Designing a minibinder against a DUF3124 protein

The target is a DUF3124 domain-containing protein from Flavobacteriales.

Target sequence: MKYLLLFLASSLLLFGCENKVPNQETKITVKNHAVESLSGKSAKQKLTKKVYVPVYSNIYQSTRNDRTSLTSTLSIHNTSETDTLFITRIDYFDTQGKLVKKYLENPIYVNTFETIEYVVDEKDDSGGSGANFVVEWYGSEKLNPLFQAVMIGGLGSKSFSFTTEGVYFE

Starting binder: MYKIIVLVVGTSLVFEFEVELSKGKNSFKLENEVDGIKFFISATAEKDDDDDDFEVTASVEDDSDNDYEAFGFAEKIQ

Predicted starting complex, target first:
């Protein structure tokens, strides 16, 4: 059942129907119209933040027809001594931008100085040579978490590793 | 003083508010309007023992009878 609920707010809400009134200019207006508040305080609206972390399930080697498979680890570091880091989404996309896997059903939290990790096994080459994790997160304004991917692989008798860093994109 | 944080699953929305909390059950109902949509936030913060952390349960609805899964947390303000 779909209704508009009536606010019992003050007359700040104009019900004057609306094509004449430019309140439909698609501007986001955050207004706290408390109908009931046990504390007398209004909720503040905030937005989560997004980070893009480059990941490689394989890389080219000597030719464009030769690739080396990698183990990839997404590493999320809460760099704060005081503030909790909340993670609301961890999604893995392939080189073509197709969603491969959603890692979270529910939000999780990361304690002060804690690290959490997600591993894409070497045998899992679904991501390709230009995959990514999108991480959606929230925390205090001063919170500046570190998002990295660590890749490890081998070429013949040698092993190698390298890292990428996440890029904030909202 | 505590900050209550409400994460709305499947969206980028977070609601937060600052309150005093007492041992036992503390319940709050709040509203916010975001982009012309009215949201109704209900939260309960509870603990049984002074040494425990508060556990928060939350629910969020909008003015079109959509229900959102929500997760709540309480964080002490230093």
């Amino acid at each position: 059942m779909k209704y508009l609920l009536l606010f019992l707010a003050s007359s700040l809400l104009l019900f004057g129907c609306e094509n004449k009134v430019p309140n439909q200019e698609t501007k986001i207006t955050v207004k706290n119209h408390a109908v009931e508040s046990l504390s007398g305080k209004s909720a503040k609206q905030k937005l989560t933040k997004k980070v893009y972390v480059p990941v490689y399930s394989n890389i080219y080697q000597s030719t464009r027809n030769d690739r080396t498979s990698l183990t990839s680890t997404l590493s999320i570091h809460n760099t704060s001594e005081t503030d909790t880091l909340f993670i609301t989404r961890i999604d893995y996309f392939d080189t073509q931008g197709k969603l491969v896997k959603k890692y979270l059903e529910n939000p999780i939290y990361v304690n002060t100085f804690e690290t959490i990790e997600y591993v894409v096994d070497e045998k899992d080459d679904s991501g390709g040579s230009g995959a990514n994790f999108v991480v959606e997160w929230y925390g205090s304004e001063k919170l500046n978490p570190l998002f990295q991917a660590v890749m490890i692989g081998g070429l013949g008798s040698k092993s190698f590793s390298f890292t990428t860093e996440g890029v904030y994109f909202e | 003083m505590y900050k209550i944080i409400v994460l709305v699953v499947g969206t980028s929305l977070v609601f937060e508010f600052e309150v005093e909390l007492s041992k036992g059950k503390n319940s709050f109902k709040l509203e916010n309007e975001v982009d012309g949509i009215k949201f109704f936030i209900s939260a309960t913060a509870e603990k049984d023992d002074d040494d425990d952390d508060f556990e928060v349960t939350a629910s969020v609805e909008d003015d079109s009878d959509n229900d959102y899964e929500a997760f709540g947390f309480a964080e002490k303000i230093q």

Every structure and binding effect described here is a computed estimate, not an experimental measurement.

1. Problem: The binder's loop residue Met1 grazes target Lys41, and its Asp65 has no steady contact with the target. What do the swaps M1S and D65Y do? Solution: They are predicted to be tolerated, with the rank about level, so the starting design remains the running best. The pose shifts, but neither new side chain settles against the target, suggesting that these positions contribute little.

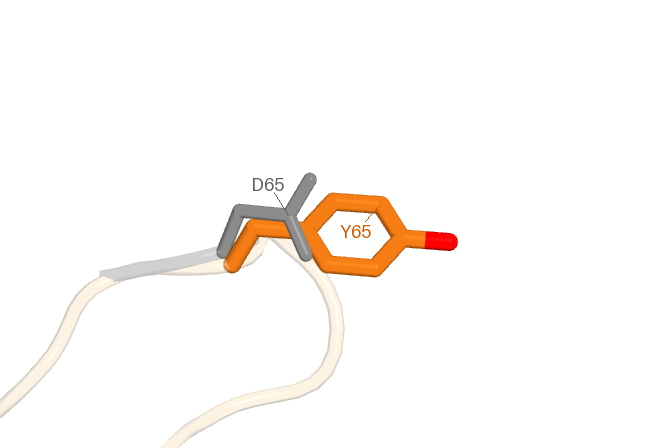
The binder's D65Y swap, with the old side chain in gray and the new in orange; no target residue, blue in these close-ups, is near enough to draw. Here and below, any dashes link polar atoms that lie close in one sampled model; a bond that most other predictions lack is treated as absent in the text.

2. Problem: Binder Val14, in strand 2, pairs its backbone with target Lys46 and packs against Lys46 and Tyr138. Binder Phe73, in strand 7, rests on target Phe86, while binder Lys38 makes no lasting contact. How does a variant with V14I, K38W and F73R fare? Solution: It ranks far worse and is dropped. No reliable complex is predicted. Putting charged arginine against an aromatic ring may be costly, but any of the swaps could be responsible.

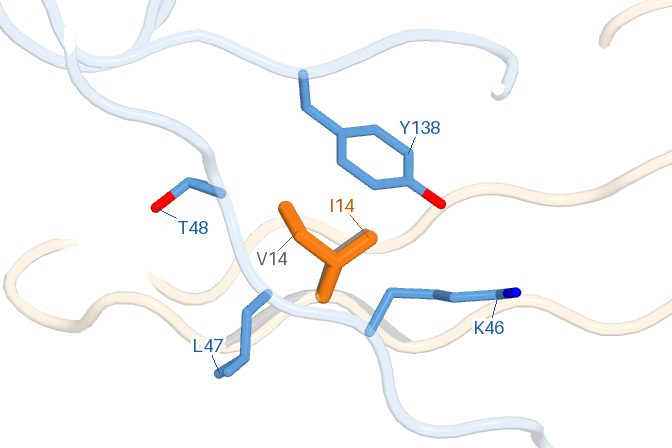
V14I beside target Lys46, Leu47, Thr48 and Tyr138.

3. Problem: Binder Ser12 makes a backbone hydrogen bond with target Thr48, and binder Leu13 leans on target Gln45. Binder Glu16 pairs with the target's Lys44 backbone, packs against Lys46 and hydrogen-bonds to Tyr138. What follows from S12T, L13I and E16D? Solution: Predicted binding is far weaker, and the swaps are discarded. The binder's placement becomes uncertain. Each change looks conservative, yet aspartate may be too short to reach Tyr138, and branching near the backbone at 12 and 13 could disturb the strand pairing.

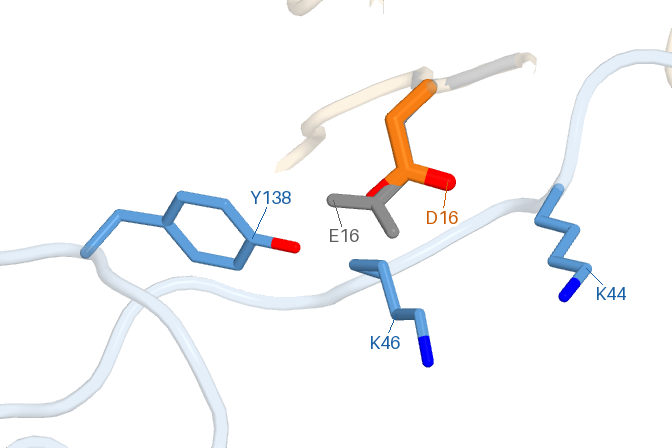
E16D with target Lys44, Lys46 and Tyr138.

4. Problem: The binder's Phe17 lies against target Ala43, its Leu30 against Ser42 and Ala43, and its Phe73 against Phe86. What happens with F17Y, L30F and F73M? Solution: The calculation strongly disfavors the set, which is left behind. There is no trustworthy pose to inspect. Larger side chains may crowd the area around Ala43, or methionine may replace the ring at 73 poorly.

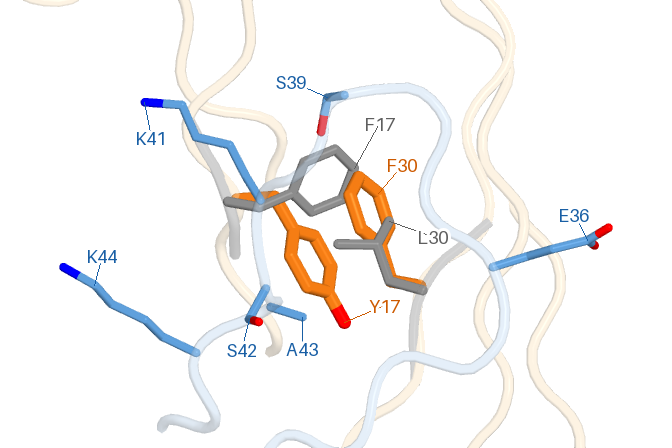
L30F and F17Y near target Glu36, Ser39, Lys41, Ser42, Ala43 and Lys44.

5. Problem: Binder Ser12 bonds to the target's Thr48 backbone, and binder Ser27 brushes target Leu38. Binder Glu75 hydrogen-bonds to the backbone of target Thr84 but sits near the like-charged Asp83. Where do S12W, S27I and E75H leave the design? Solution: It ranks much worse, so the running best stands. The binder cannot be docked with confidence. Tryptophan may be too bulky for the loop at 12, and any relief of repulsion at 75 is hidden in the combined result.

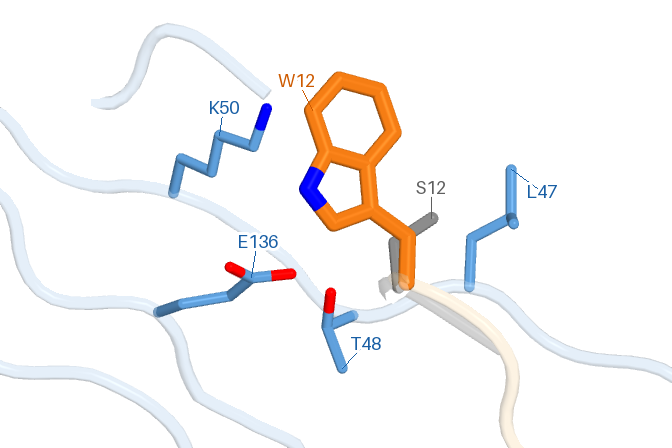
S12W alongside target Leu47, Thr48, Lys50 and Glu136.

6. Problem: Leu7, in the binder's first strand, packs against target Phe86, Thr88, Pro107 and Tyr138. Binder Glu18 only skims target Lys41. What is the effect of L7S with E18D? Solution: The pair is predicted to be severely damaging and is not kept. No dependable binding arrangement emerges. The likelier cause is serine, too small and polar to cover this largely hydrophobic patch, although E18D may contribute.

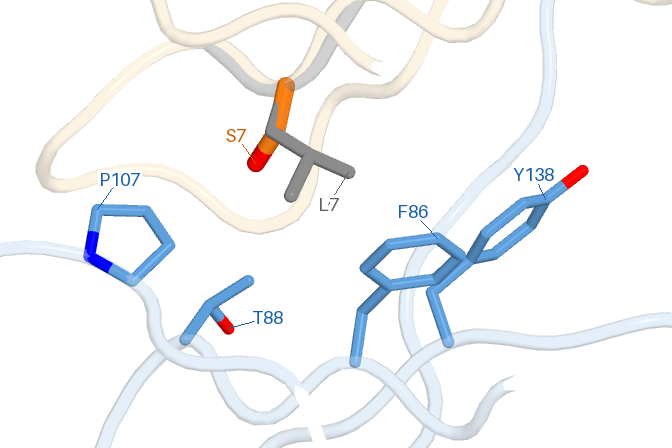
L7S facing target Phe86, Thr88, Pro107 and Tyr138.

7. Problem: Binder Asp63 sits in a loop without a stable target contact. What does D63E do? Solution: Predicted binding is essentially unchanged, and the starting design stays. The pose moves and binder Ser12 gains a hydrogen bond to target Thr48, but Glu63 remains off the interface, where a slightly longer acid presumably matters little.

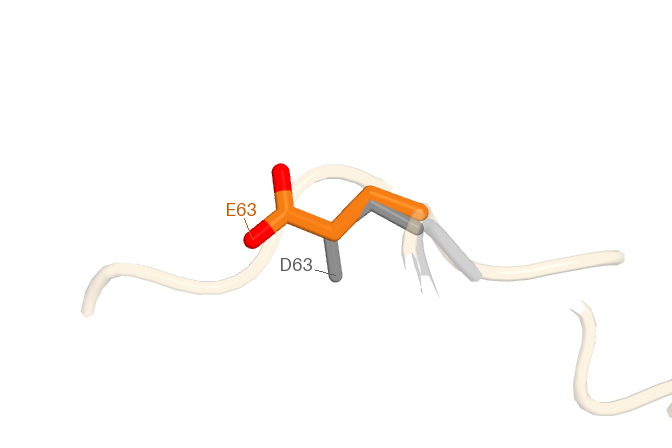
The binder's D63E swap, with no target residue close enough to show.

8. Problem: Binder Glu16 touches target Lys44, Lys46 and Tyr138, while binder Glu18 lies at the fringe of target Lys41. How do E16Q and E18K compare with the running best? Solution: The modelled interaction gets weaker, so neither swap is retained. Gln16 preserves the old contacts, but Lys18 finds no partner, and in the shifted pose binder Glu75 loses its bond to target Thr84. Charge is a plausible explanation: together the swaps make strand 2 more positive beside a lysine-rich stretch of the target.

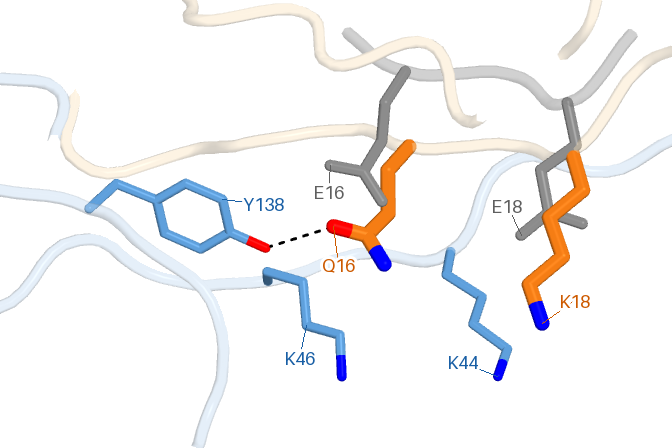
E16Q and E18K, shown with target Lys44, Lys46 and Tyr138.

9. Problem: Binder Leu7 covers the target patch formed by Phe86, Thr88, Pro107 and Tyr138. What comes of L7F alone? Solution: The design ranks better and becomes the running best. Phe7 meets the same residues, and its broad ring probably fills the space among the target's aromatics and proline more completely. The pose also adjusts, giving binder Ser12 a hydrogen bond to target Glu136 and separating binder Glu75 from target Asp83.

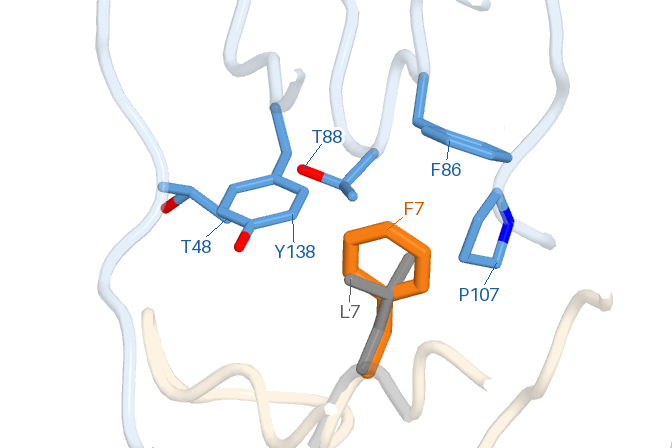
L7F among target Thr48, Phe86, Thr88, Pro107 and Tyr138.

10. Problem: Lys29, in the binder's strand 3, makes only glancing contact with target Leu38. How does the calculation respond to K29S? Solution: The swap is tolerated, with no real change in rank, and is not adopted. Ser29 has no persistent target contact, so the lysine side chain seems to add little in this pose.

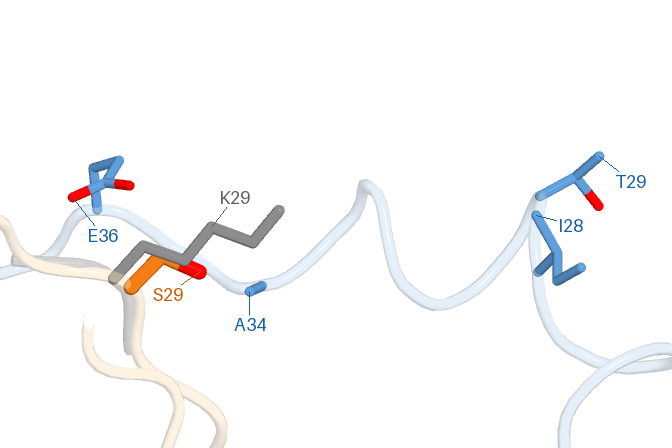
K29S with target Ile28, Thr29, Ala34 and Glu36.

11. Problem: Binder Ser27 now lightly touches the target from His33 to Glu36. Binder Asn32 hydrogen-bonds to the target's Ala43 backbone, and binder Phe71 packs against target Asn106 and Pro107. What results from S27T, N32S and F71Y? Solution: Predicted binding is stronger, and all three swaps carry forward. In a shifted pose, Tyr71 keeps the packing and adds a hydrogen bond to Asn106. Ser32 preserves the bond to Ala43, and Thr27 grazes target Val35 and Glu36. Tyrosine's hydroxyl and threonine's preference for strands could both help, but the credit belongs to the set.

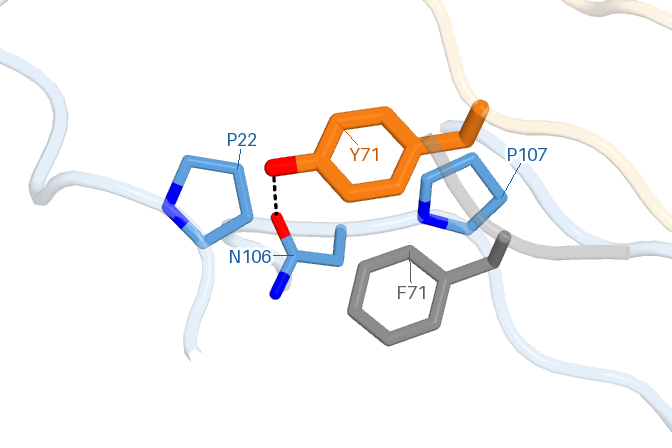
F71Y next to target Pro22, Asn106 and Pro107.

12. Problem: The binder's loop residue Val9 has no regular target partner, and its Phe28, in strand 3, packs against target Leu38. What do V9E and F28K bring? Solution: The calculation favors the pair, giving a new running best. Lys28 forms a salt bridge with target Glu36, while Glu9 stays unengaged. As the pose shifts, binder Phe7 reaches target Thr48, binder Glu16 packs against Tyr138, and binder Glu18 gains a backbone hydrogen bond with Lys41. Binder Ser12 loses its bond to Glu136. The salt bridge is a tempting explanation, though F28K is not tested alone.

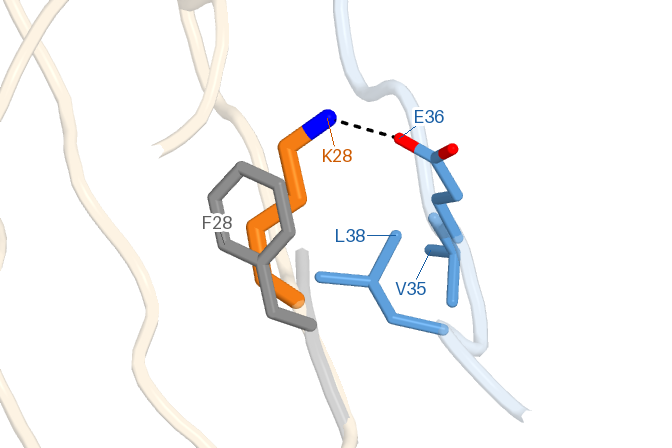
F28K beside target Val35, Glu36 and Leu38.

13. Problem: Binder Phe73 now spans target Phe86, Pro107, Ile108 and Tyr109. What does F73E do? Solution: The modelled interaction gets far weaker, and phenylalanine stays. Of those partners, Glu73 retains only Phe86. Binder Leu13 picks up target Gln45, but binder Phe7, Lys25 and Thr27 lose contacts with target Thr48, Ala34 and His33, respectively. This hydrophobic surface apparently wants a broad nonpolar ring, which also fits the mixed variants carrying arginine or methionine here.

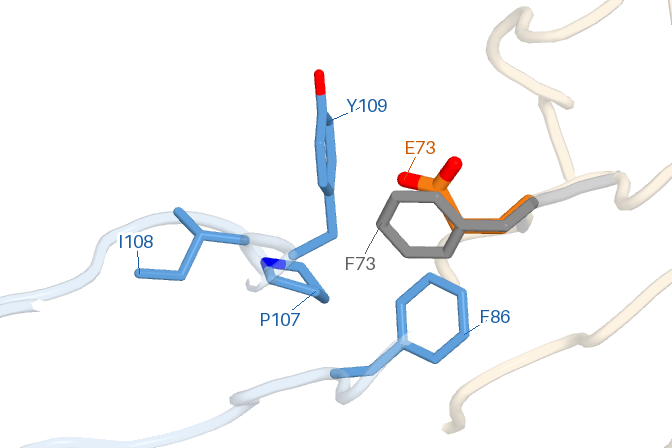
F73E against target Phe86, Pro107, Ile108 and Tyr109.

14. Problem: Binder Glu16 pairs with target Lys44, packs against Lys46 and Tyr138, and hydrogen-bonds to Tyr138. Binder Glu18 has a backbone hydrogen bond with target Lys41. How do E16L and E18Y fare? Solution: The variant ranks far worse and is set aside. Leu16 keeps the pairing and packing but cannot make the side-chain bond to Tyr138, and Tyr18 has no steady contact. The pose moves, bringing binder Leu30 onto target Lys41 while binder Lys25 lets go of target Asn32, His33 and Ala34. As in step 8, removing both acids near the target's lysines is a likely cost.

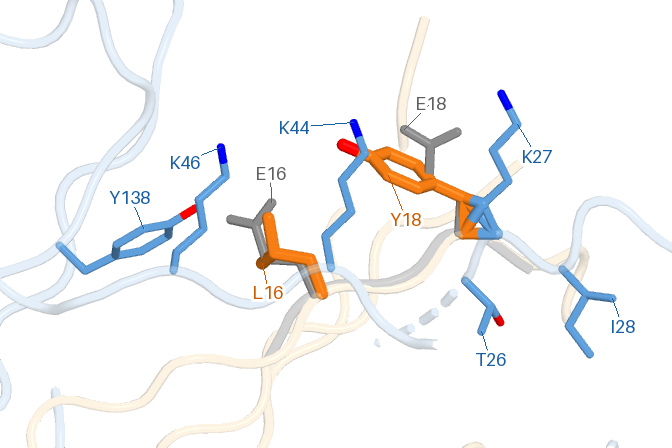
E16L and E18Y with target Thr26, Lys27, Ile28, Lys44, Lys46 and Tyr138.

15. Problem: The binder's Phe7 sits on the patch around target Phe86 and Tyr138. Its Phe15 contacts target Ala43 and Gln45, and its Leu30 contacts Leu38, Ser42 and Ala43. What is the outcome of F7P, F15Y and L30I? Solution: The combination is predicted to be highly damaging, leaving the running best in place. The prediction settles on no convincing complex. Proline is the main suspect, since it removes the aromatic ring and lacks the backbone NH that strands use for pairing, but the other swaps cannot be cleared.

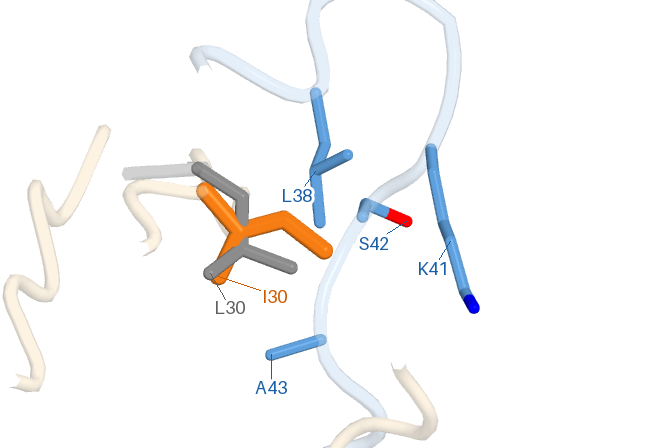
L30I near target Leu38, Lys41, Ser42 and Ala43.

16. Problem: Binder Gly24, in a loop, just reaches target Asn32. Binder Lys25 pairs its backbone with target Asn32 and Ala34 and packs against His33, while binder Lys29 now pairs with target Glu36 and Leu38. What follows from G24A, K25R and K29L? Solution: Predicted binding is weaker, and the swaps are not carried forward. Ala24 still grazes Asn32, Arg25 packs against and hydrogen-bonds to His33, and Leu29 rests on target Ser37. However, the backbone pairing at 25 and 29 disappears, and binder Ser12, Glu16 and Glu18 also give up contacts. The new side-chain contacts probably do not make up for the loosened strand.

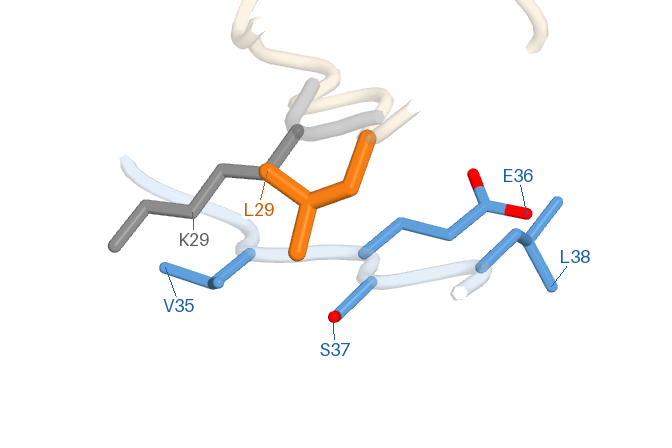
K29L alongside target Val35, Glu36, Ser37 and Leu38.

The best design overall comes from step 12 and carries L7F, V9E, S27T, F28K, N32S and F71Y. It ranks far better than the start, with a confidently predicted interface.

Final binder: MYKIIVFVEGTSLVFEFEVELSKGKNTKKLESEVDGIKFFISATAEKDDDDDDFEVTASVEDDSDNDYEAYGFAEKIQ

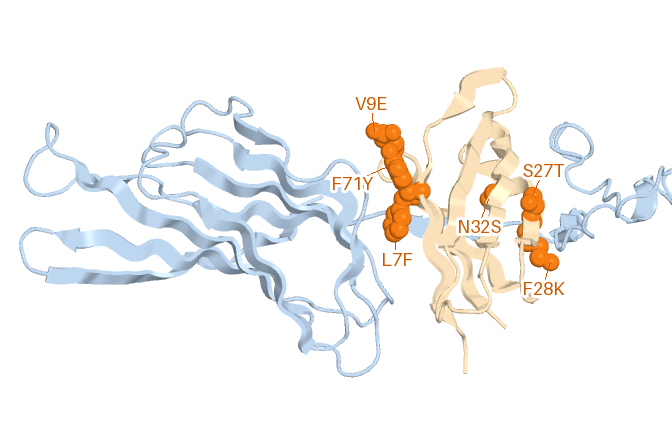
The final complex, with the target in pale blue, the binder in pale orange and side chains that differ from the start as orange spheres.

What does this target want from a binder? The predictions favor backbone pairing along two stretches. Binder positions 12, 14 and 16 pair with target Thr48, Lys46 and Lys44, and binder positions 25, 27 and 29 run along the target from Asn32 to Leu38.

They also favor hydrophobic cover around target Phe86, Pro107 and Tyr138. The clearest evidence, from single swaps, is for phenylalanine at binder positions 7 and 73, supported in the model by Ile5 and Val14. The binder's Phe15, Phe17 and Leu30 provide further nonpolar packing around target Ala43.

Among polar contacts, the favored design keeps Glu16 and Glu18 near the target's lysines, with Glu16 bonding to Tyr138. It also sets binder Lys28 against target Glu36, Tyr71 against Asn106 and Glu75 against Thr84, although these preferences rest on combined swaps. The calculations argue against a charge at 73 and, less directly, against serine or proline at 7, removal of both acids at 16 and 18, and changes that loosen the paired strands.